User: The target is a DUF982 domain-containing protein from Chelativorans: MENSSFEVPVTIFVGLGFPTSVSSVAEGYALLAEWPYSRRDRAHSIALKACRAALDGMIDAETARGTFVAFARKTGILIPEPVIAARQTKVLGRQVSA
The starting antibody Fv is: VH: QVQLLESGAELARPGASVKLSCKASGYSFTFSWFQWVRQRPGQGLEWIGAIDPKNGVTRYSQKFKGKATLTADTSSSTASMQLSSLASEDSAVYYCARITPYGEYWGQGTSVTVSS VL: DIQMTQSPSSLSASLGGKVTITCKANQDSGILLAWYQHKPGKGPRLLIYYISRRESGISSRFSGSGSGRDYSFSISNLEPEDAATYYCLQNFKGINTFGGGTKLEIK

Predicted structure:
């Protein structure tokens, strides 16, 4: 289970919920493992498998993080960055001219 | 999956303190924050505060700073709230909650009655 | 802490009708805005989050909209089960704030 920490936590949020940091592969795996069966899709399957592989030492934590972020974005639980990242969300773009 | 179980009803005198507990079961106790909400008779919901059980970091509504103190014990999977300097205005039902992207878990509510 | 002013405080409507409830923040507070239903003896139930996104399993009769400081929540084609108290909830800088609530009665 070495190298399981993310360099940058993934922050998620729903409802009354509090913005919650997912800081490690183990935490991401726990969330994915508790996800309701009726709402599991391809993005969930990819992220669950990647997190398990990272826990087993087969891939690095940042690779698993990327799949978890994709899952979180698709399901609508990924919190946008704070005000500082506002320029990355301007318009459509992820790009900022500056 | 087991829900949140809150401690029993409290009856207290003005000026006293009480400690409410909320026992969680489940693998993800340290994953999401525990939150506390109260409802006074005939009033709306009031958010009190939250604690991250991973590191003990707390957030409080300004109204409840100094009134409520939140703690969490991962070894017993229990979140606690101490209410101090109780007054009649603190008579309410107090809920603990754990809100996750895949489910909302609410305790059954603990009644606190402050009477002289 | 921000303040959320919710209007109206109570509302009475007929079956099959439509109602709209509003919340206004006292400052720009971002997109972490939700709507909850609360019935006596039960825990609050999430309906809408991120201003307009319905929670899984929530009927399309429920909708939310808004931006800046002004947010609206509507229920169309009212059913008896919609009688409840409704709350907006905003998370801003790690602090949750409920609106004052709107008690909806169905005639």
């Amino acid at each position: 289970m070495e190298n399981s920490s993310f360099e940058v936590p993934v922050t998620i949020f729903v409802g009354l919920g509090f913005p919650t940091s997912v800081s490690s592969v183990a935490e991401g795996y726990a969330l994915l493992a508790e996800w309701p069966y009726s709402r599991r899709d391809r993005a969930h399957s990819i992220a669950l498998k990647a997190c398990r592989a990272a826990l087993d030492g087969m891939i690095d934590a940042e690779t698993a993080r990327g799949t978890f972020v994709a899952f979180a974005r698709k399901t609508g639980i990924l919190i946008p960055e704070p005000v500082i990242a506002a320029r990355q969300t301007k318009v459509l773009g992820r790009q900022v001219s500056a | 999956q087991v829900q949140l179980l809150e401690s029993g009803a409290e009856l207290a005198r003005p000026g006293a303190s009480v400690k409410l507990s909320c026992k969680a079961s489940g693998y993800s106790f340290t994953f999401s924050w525990f939150q506390w909400v109260r409802q006074r008779p005939g009033q709306g919901l009031e958010w009190i505060g939250a604690i991250d059980p991973k590191n003990g970091v707390t957030r409080y509504s300004q109204k409840f700073k100094g009134k409520a103190t939140l703690t969490a014990d991962t070894s017993s999977s229990t979140a606690s709230m101490q209410l101090s300097s109780l007054a009649s205005e603190d008579s309410a039902v107090y809920y603990c909650a754990r809100i996750t992207p895949y489910g909302e878990y609410w305790g059954q509510g603990t009644s606190v009655t402050v009477s002289s | 802490d921000i303040q959320m002013t919710q209007s109206p405080s109570s509302l009475s409507a007929s079956l099959g009708g439509k109602v709209t409830i509003t919340c206004k923040a006292n400052q720009d507070s971002g997109i972490l805005l939700a709507w909850y239903q609360h019935k006596p003896g039960k825990g609050p139930r999430l309906l809408i989050y991120y201003i307009s996104r319905r929670e899984s399993g929530i009927s399309s009769r429920f909708s939310g909209s808004g931006s800046g400081r002004d947010y609206s929540f509507s229920i169309s084609n009212l059913e008896p089960e919609d009688a409840a108290t409704y709350y907006c909830l905003q998370n801003f800088k790690g602090i949750n704030t409920f609106g004052g609530g709107t008690k909806l009665e169905i005639k």
Where do they meet?

Reply: Both chains surround the target's Phe13–Pro19 stretch, while heavy-chain loops also reach Glu27, Leu31, Glu34 and Trp35. Structures and binding effects here are computed, not measured, and may be mistaken. Numbering is sequential along each chain; H: and L: mark heavy and light residues, and target residues are unprefixed. The baseline is the best design so far, initially this Fv.

User: If we make H:I99W and H:P101Y, do we lose affinity?

Reply: No, predicted affinity holds. In CDR-H3, position 99 trades Leu16 for Val14, and position 101 trades Val14, Trp35 and Ile77 for Leu31 and Glu34. H:Tyr102 loses some packing, so gains and losses may cancel. The baseline stays.

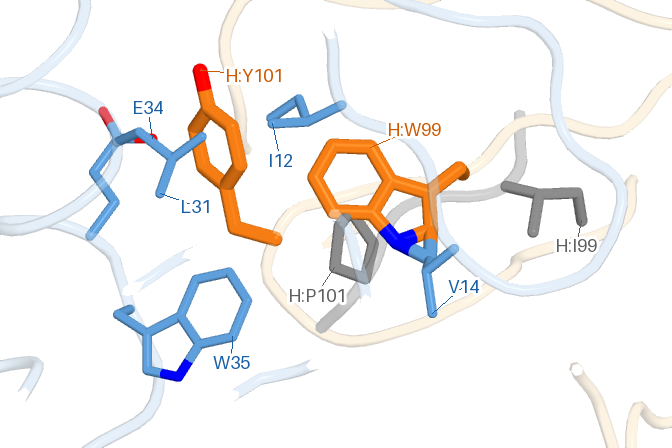
H:I99W and H:P101Y near Val14, Leu31 and Glu34, with old side chains gray, new ones orange and target residues blue. Each close-up shows one of several predicted models, with close polar atoms joined by dashes; some don't hold up in repeat predictions, and the text doesn't count them.

User: Should H:F31I go into affinity maturation?

Reply: It is optional; predicted binding seems unaffected, so we leave it out. The CDR-H1 phenylalanine rests against Ile12, Val22 and Leu31, whereas isoleucine only grazes Thr20. The contacts don't explain this tolerance.

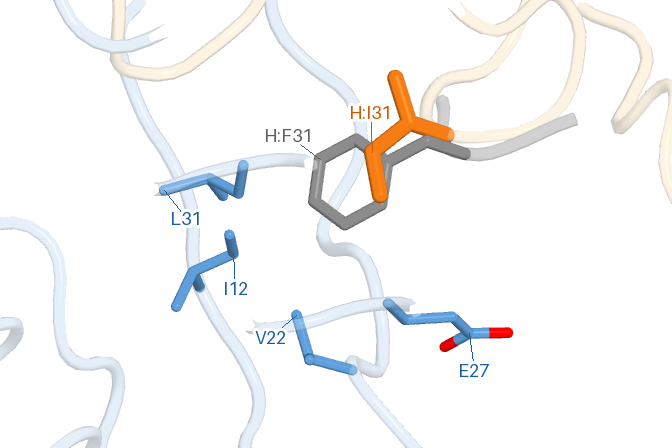
H:F31I beside Ile12, Val22 and Leu31.

User: Would the L:K93N candidate bind more weakly than the baseline, or more strongly?

Reply: Probably neither; they are modelled as roughly equal. Neither residue at this CDR-L3 position holds a target contact, though some packing elsewhere loosens. Lysine stays.

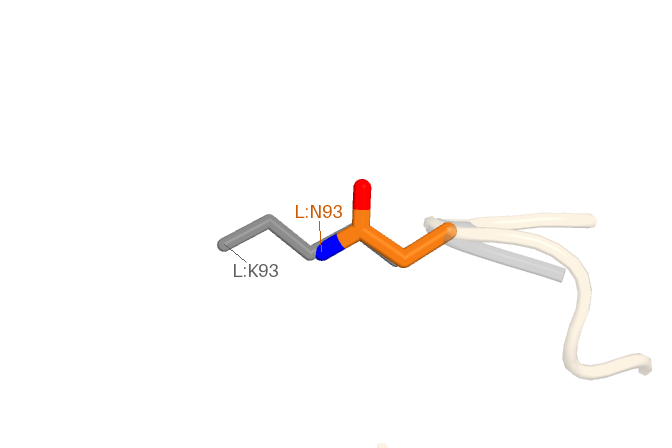
L:K93N, with no target residue close enough to draw.

User: Is H:F31K with L:Y50S deleterious?

Reply: Yes, it is predicted to be. H:Phe31's hydrophobic patch is offered a charge, and CDR-L2 loses the tyrosine that touches Phe13 and hydrogen-bonds to Leu78's backbone. No reliable pose emerges, and either substitution could be responsible.

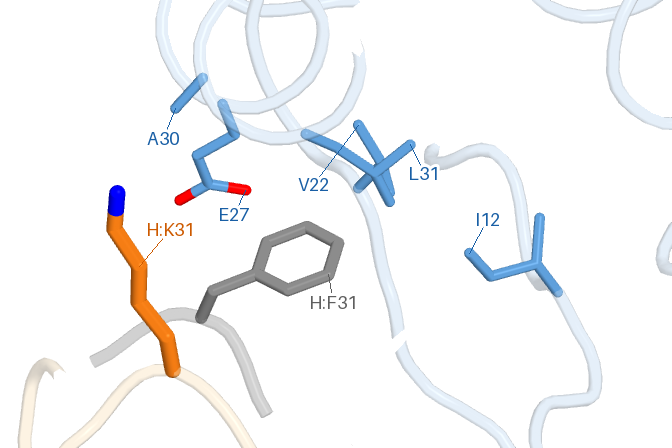
H:F31K near Ile12, Val22 and Leu31.

User: Does H:F31D with L:L89E bind more tightly than the baseline?

Reply: No, computed binding is weaker, and the pose uncertain. Both replace hydrophobic contacts with carboxylates, L:Leu89's being with Leu16. Burying charge is plausibly costly at either position.

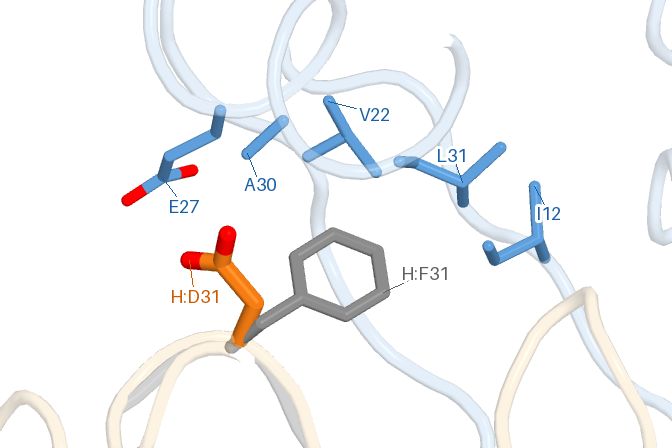
H:F31D overlaid on the earlier pose, near Ile12, Val22 and Leu31.

User: Assuming H:I99R were built, would it beat the baseline?

Reply: Probably not; they are predicted to be even. Arginine leaves Leu16 to lie along Phe13, Val14 and Gly15. The pose shifts, gaining a hydrogen bond from H:Gln35 to Gly15's backbone but losing H:Lys54's salt bridge with Glu27. Isoleucine stays.

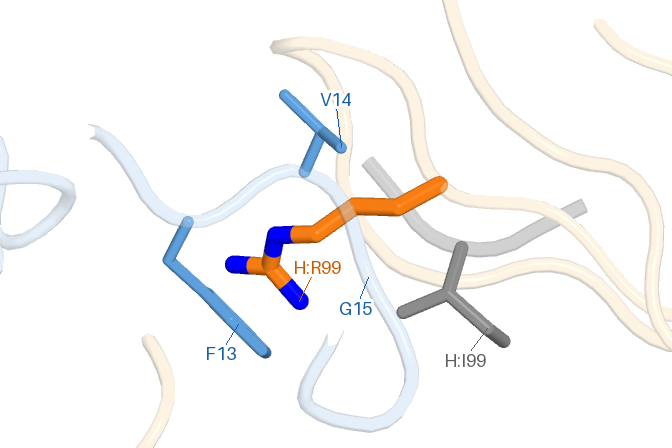
H:I99R beside Phe13, Val14 and Gly15.

User: If we make H:F31E and L:Y49M, do we lose affinity?

Reply: Yes, predicted affinity falls, with no dependable pose. The framework's L:Tyr49 only skims Gly15, Thr75 and Gly76. Every candidate with a charge at H:31 so far fares worse, though each carries a second substitution.

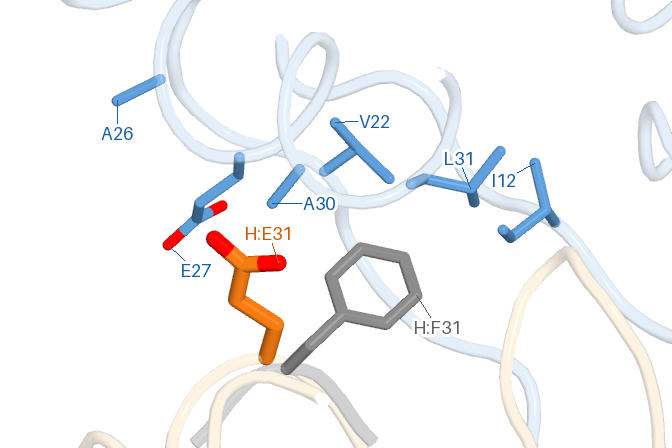
H:F31E overlaid on the earlier pose, near Val22, Glu27 and Leu31.

User: Should H:R59Q with L:L32G go into affinity maturation?

Reply: No; the pair is predicted to undermine binding and leaves the pose unresolved. Glycine removes the CDR-L1 side chain that meets Phe13, Pro19 and Ile79, while H:Arg59 in CDR-H2 only brushes Phe18. Their effects cannot be separated.

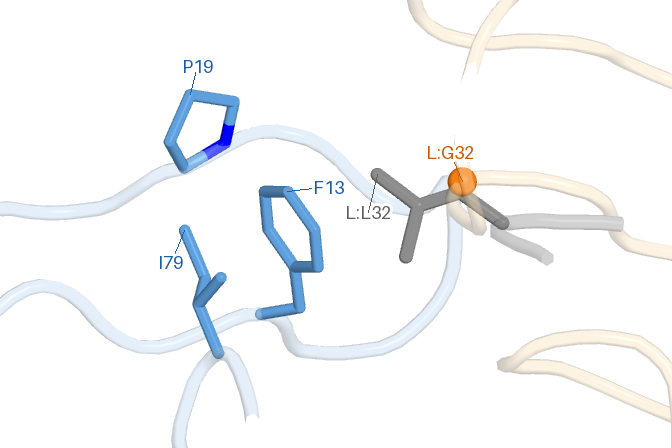
L:L32G near Phe13, Pro19 and Ile79.

User: Would L:I31L bind more weakly, or more strongly?

Reply: About equally, by prediction. Leucine gives up this CDR-L1 position's contact with Pro80, which therefore seems dispensable. The baseline is unchanged.

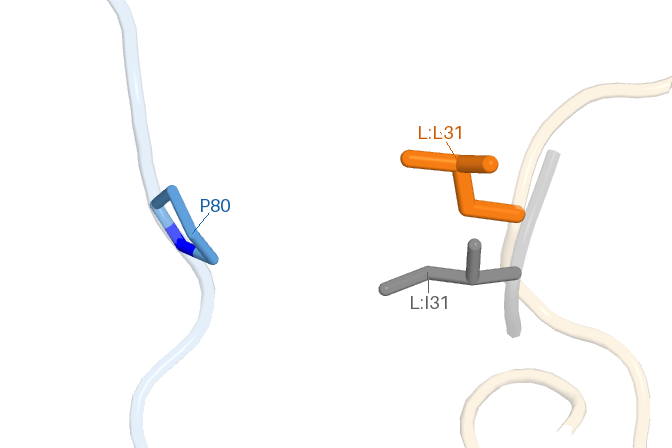
L:I31L near Pro80.

User: Is H:R59I deleterious?

Reply: Yes, in the model, which finds no convincing pose. Arginine's marginal contact with Phe18 doesn't explain that, but the result suggests that losing it may also hurt the earlier H:R59Q candidate.

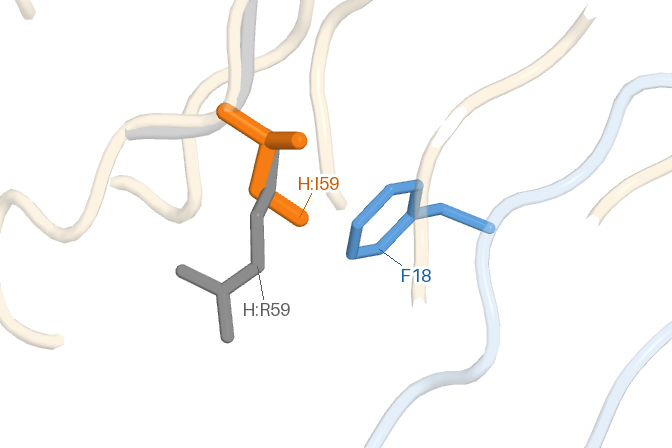
H:R59I overlaid on the earlier pose, near Phe18.

User: Does H:Y27H with H:K54E bind more tightly?

Reply: No, binding is expected to weaken, and the pose is doubtful. H:Tyr27 hardly reaches Glu34, but H:Lys54 in CDR-H2 bonds to Ser21's backbone and pairs with Glu27. A glutamate there could repel Glu27, though that substitution isn't isolated.

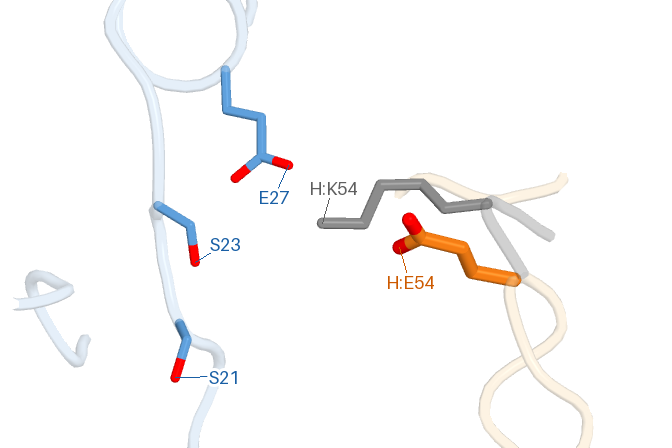
H:K54E near Ser21 and Glu27.

User: Assuming H:R98K with L:G94L were built, would it beat the baseline?

Reply: Most likely yes, by prediction, and it becomes the baseline. Neither residue at H:98 holds the target. In CDR-L3, leucine covers Phe18 and Pro19, where glycine scarcely reaches Phe18. The pose shifts: H:Trp33 gains a hydrogen bond to Pro19's backbone, H:Phe31 moves toward Glu27, and H:Ile99 leaves Leu16. The added hydrophobic contact plausibly helps, but the credit belongs to the pair.

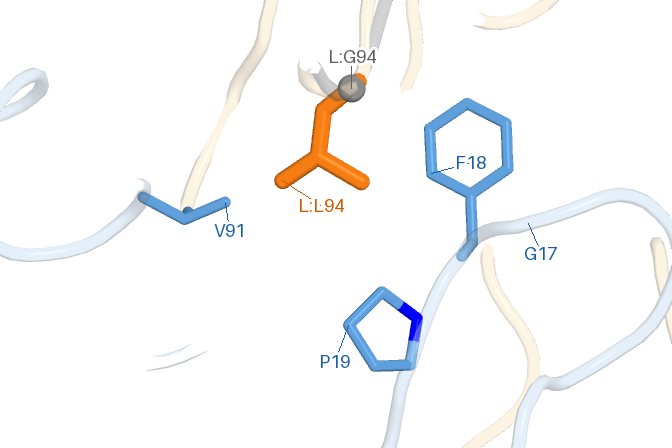
L:G94L beside Phe18 and Pro19.

User: If we make H:T100V and L:L89M, do we lose affinity?

Reply: Yes, computed affinity drops. Methionine meets Leu16 more fully than leucine now does, but H:100 loses its backbone hydrogen bond with Gly15. The pose moves, breaking the bonds to Pro19 and Ser21, which may outweigh the new contacts.

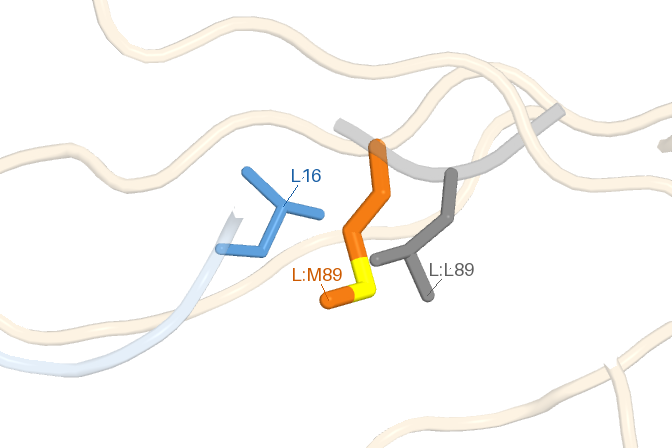
L:L89M beside Leu16.

User: Should H:K54H with H:Y102E go into affinity maturation?

Reply: No; modelled binding suffers. Histidine drops lysine's bond to Ser21. At CDR-H3 position 102, glutamate keeps Pro36 but loses tyrosine's contact with Trp35 and the backbone bond to Arg39. New bonds from H:Thr30 to Glu34 in the shifted pose apparently don't compensate.

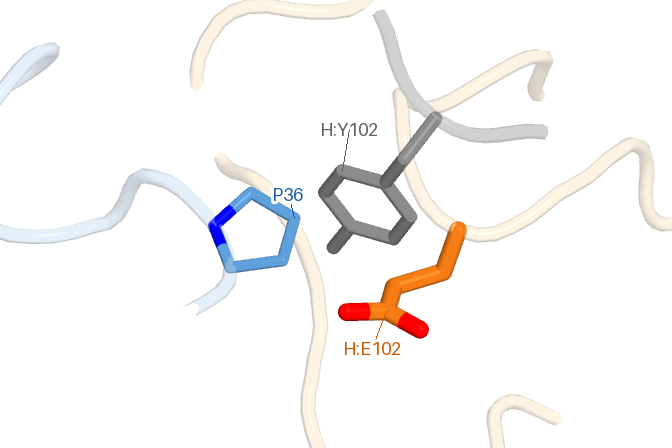
H:Y102E beside Pro36.

User: Would H:F31S bind more weakly, or more strongly?

Reply: Far more weakly, the prediction says, with no trustworthy pose. Serine removes the ring now lying against Thr20 and Glu27. Since isoleucine is tolerated on the starting baseline, this position seems to need nonpolar bulk more than aromaticity.

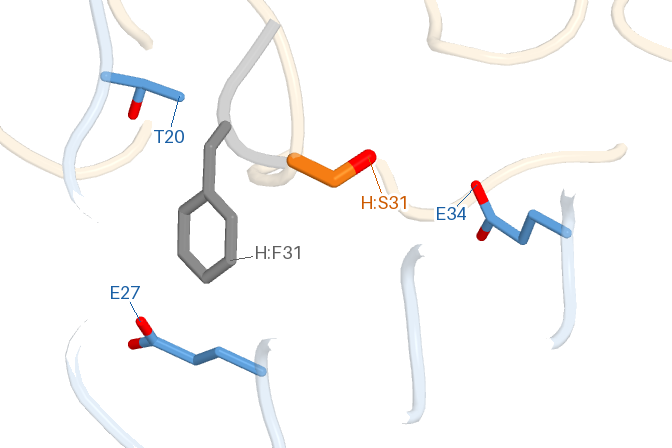
H:F31S overlaid on the earlier pose, near Thr20 and Glu27.

User: Is H:I99L with L:L32K deleterious?

Reply: No, it is predicted to be advantageous, and becomes the baseline. H:Leu99 keeps isoleucine's contacts with Val14, Gly15 and Phe18. L:32 switches from Phe13 and Gly17 to Leu16, probably using lysine's hydrocarbon stem. Either substitution could supply the gain.

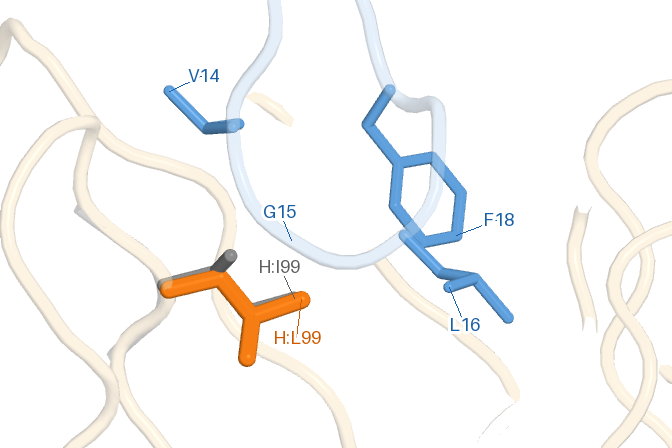
H:I99L beside Val14, Gly15 and Phe18.

User: Does H:S28D with H:Y102R bind more tightly?

Reply: No, predicted binding is much weaker. CDR-H1 position 28 loses its backbone bond to Glu34. Arginine only skirts Glu34 and Pro36, whereas H:Tyr102 bonds to Glu34 and Arg39 and nestles against Trp35 and Pro36. Losing both holds on Glu34 may explain the large drop.

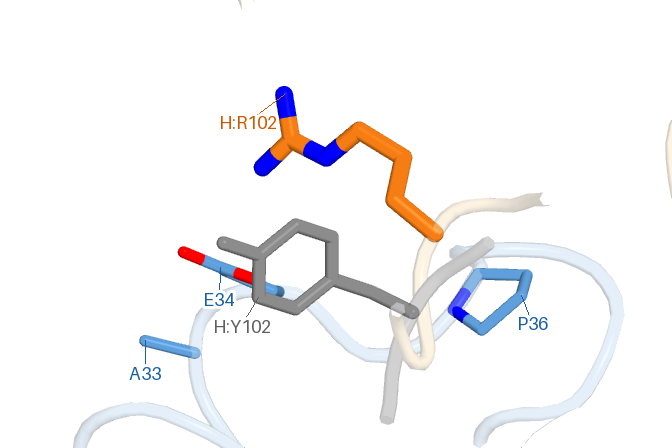
H:Y102R near Glu34 and Pro36.

User: Assuming L:F92L were built, would it beat the baseline?

Reply: Most likely; predicted binding improves, so it is kept. Neither side chain makes steady target contact, leaving the gain unexplained, though an effect on CDR-L3's shape is possible.

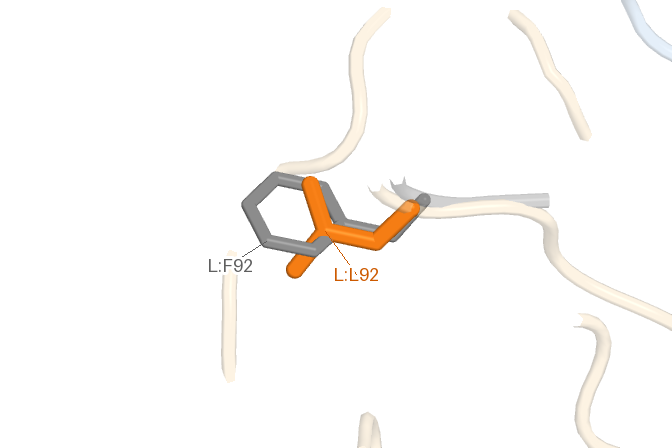
L:F92L, with no target residue close enough to draw.

User: Which design is best overall?

Reply: That candidate, carrying H:R98K, H:I99L, L:L32K, L:F92L and L:G94L. It is predicted to bind far better than the start, with a confidently modelled interface.

Its sequence is: VH: QVQLLESGAELARPGASVKLSCKASGYSFTFSWFQWVRQRPGQGLEWIGAIDPKNGVTRYSQKFKGKATLTADTSSSTASMQLSSLASEDSAVYYCAKLTPYGEYWGQGTSVTVSS VL: DIQMTQSPSSLSASLGGKVTITCKANQDSGIKLAWYQHKPGKGPRLLIYYISRRESGISSRFSGSGSGRDYSFSISNLEPEDAATYYCLQNLKLINTFGGGTKLEIK

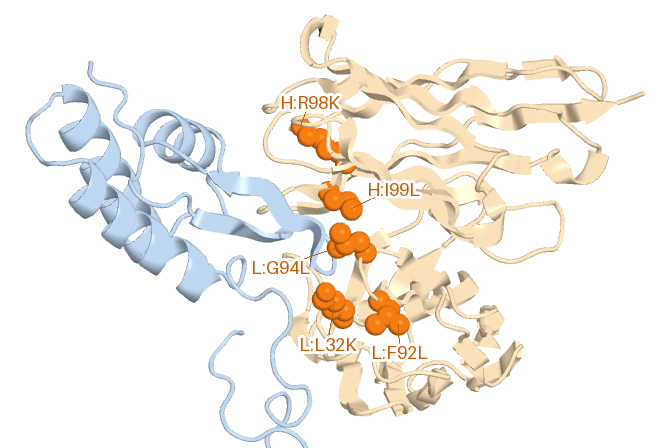
The final complex, with the target pale blue, the binder pale orange and substituted side chains as orange spheres.

User: What does this target want from a binder?

Reply: The predictions favor enclosing its hydrophobic Val14–Pro19 stretch. Leu16 sits among L:Lys32, L:Ala34, L:Tyr50, L:Leu89 and L:Asn91. Phe18 meets aromatic H:Trp33 and aliphatic H:Leu99 and L:Leu94, with H:Trp33 also bonding to Pro19's backbone.

Around the helix, they favor a bulky nonpolar residue at H:31 and tyrosine at H:102, which combines ring packing with a hydrogen bond to Glu34. H:Pro101 fills the patch around Ile12, Leu31, Trp35 and Ile77, while H:Ser28 and H:Lys54 add hydrogen bonds to Glu34 and Ser21.

They argue against serine at H:31 and isoleucine at H:59. On evidence from paired substitutions only, they also disfavor charges at H:31, H:102 or L:89, and replacing H:Lys54.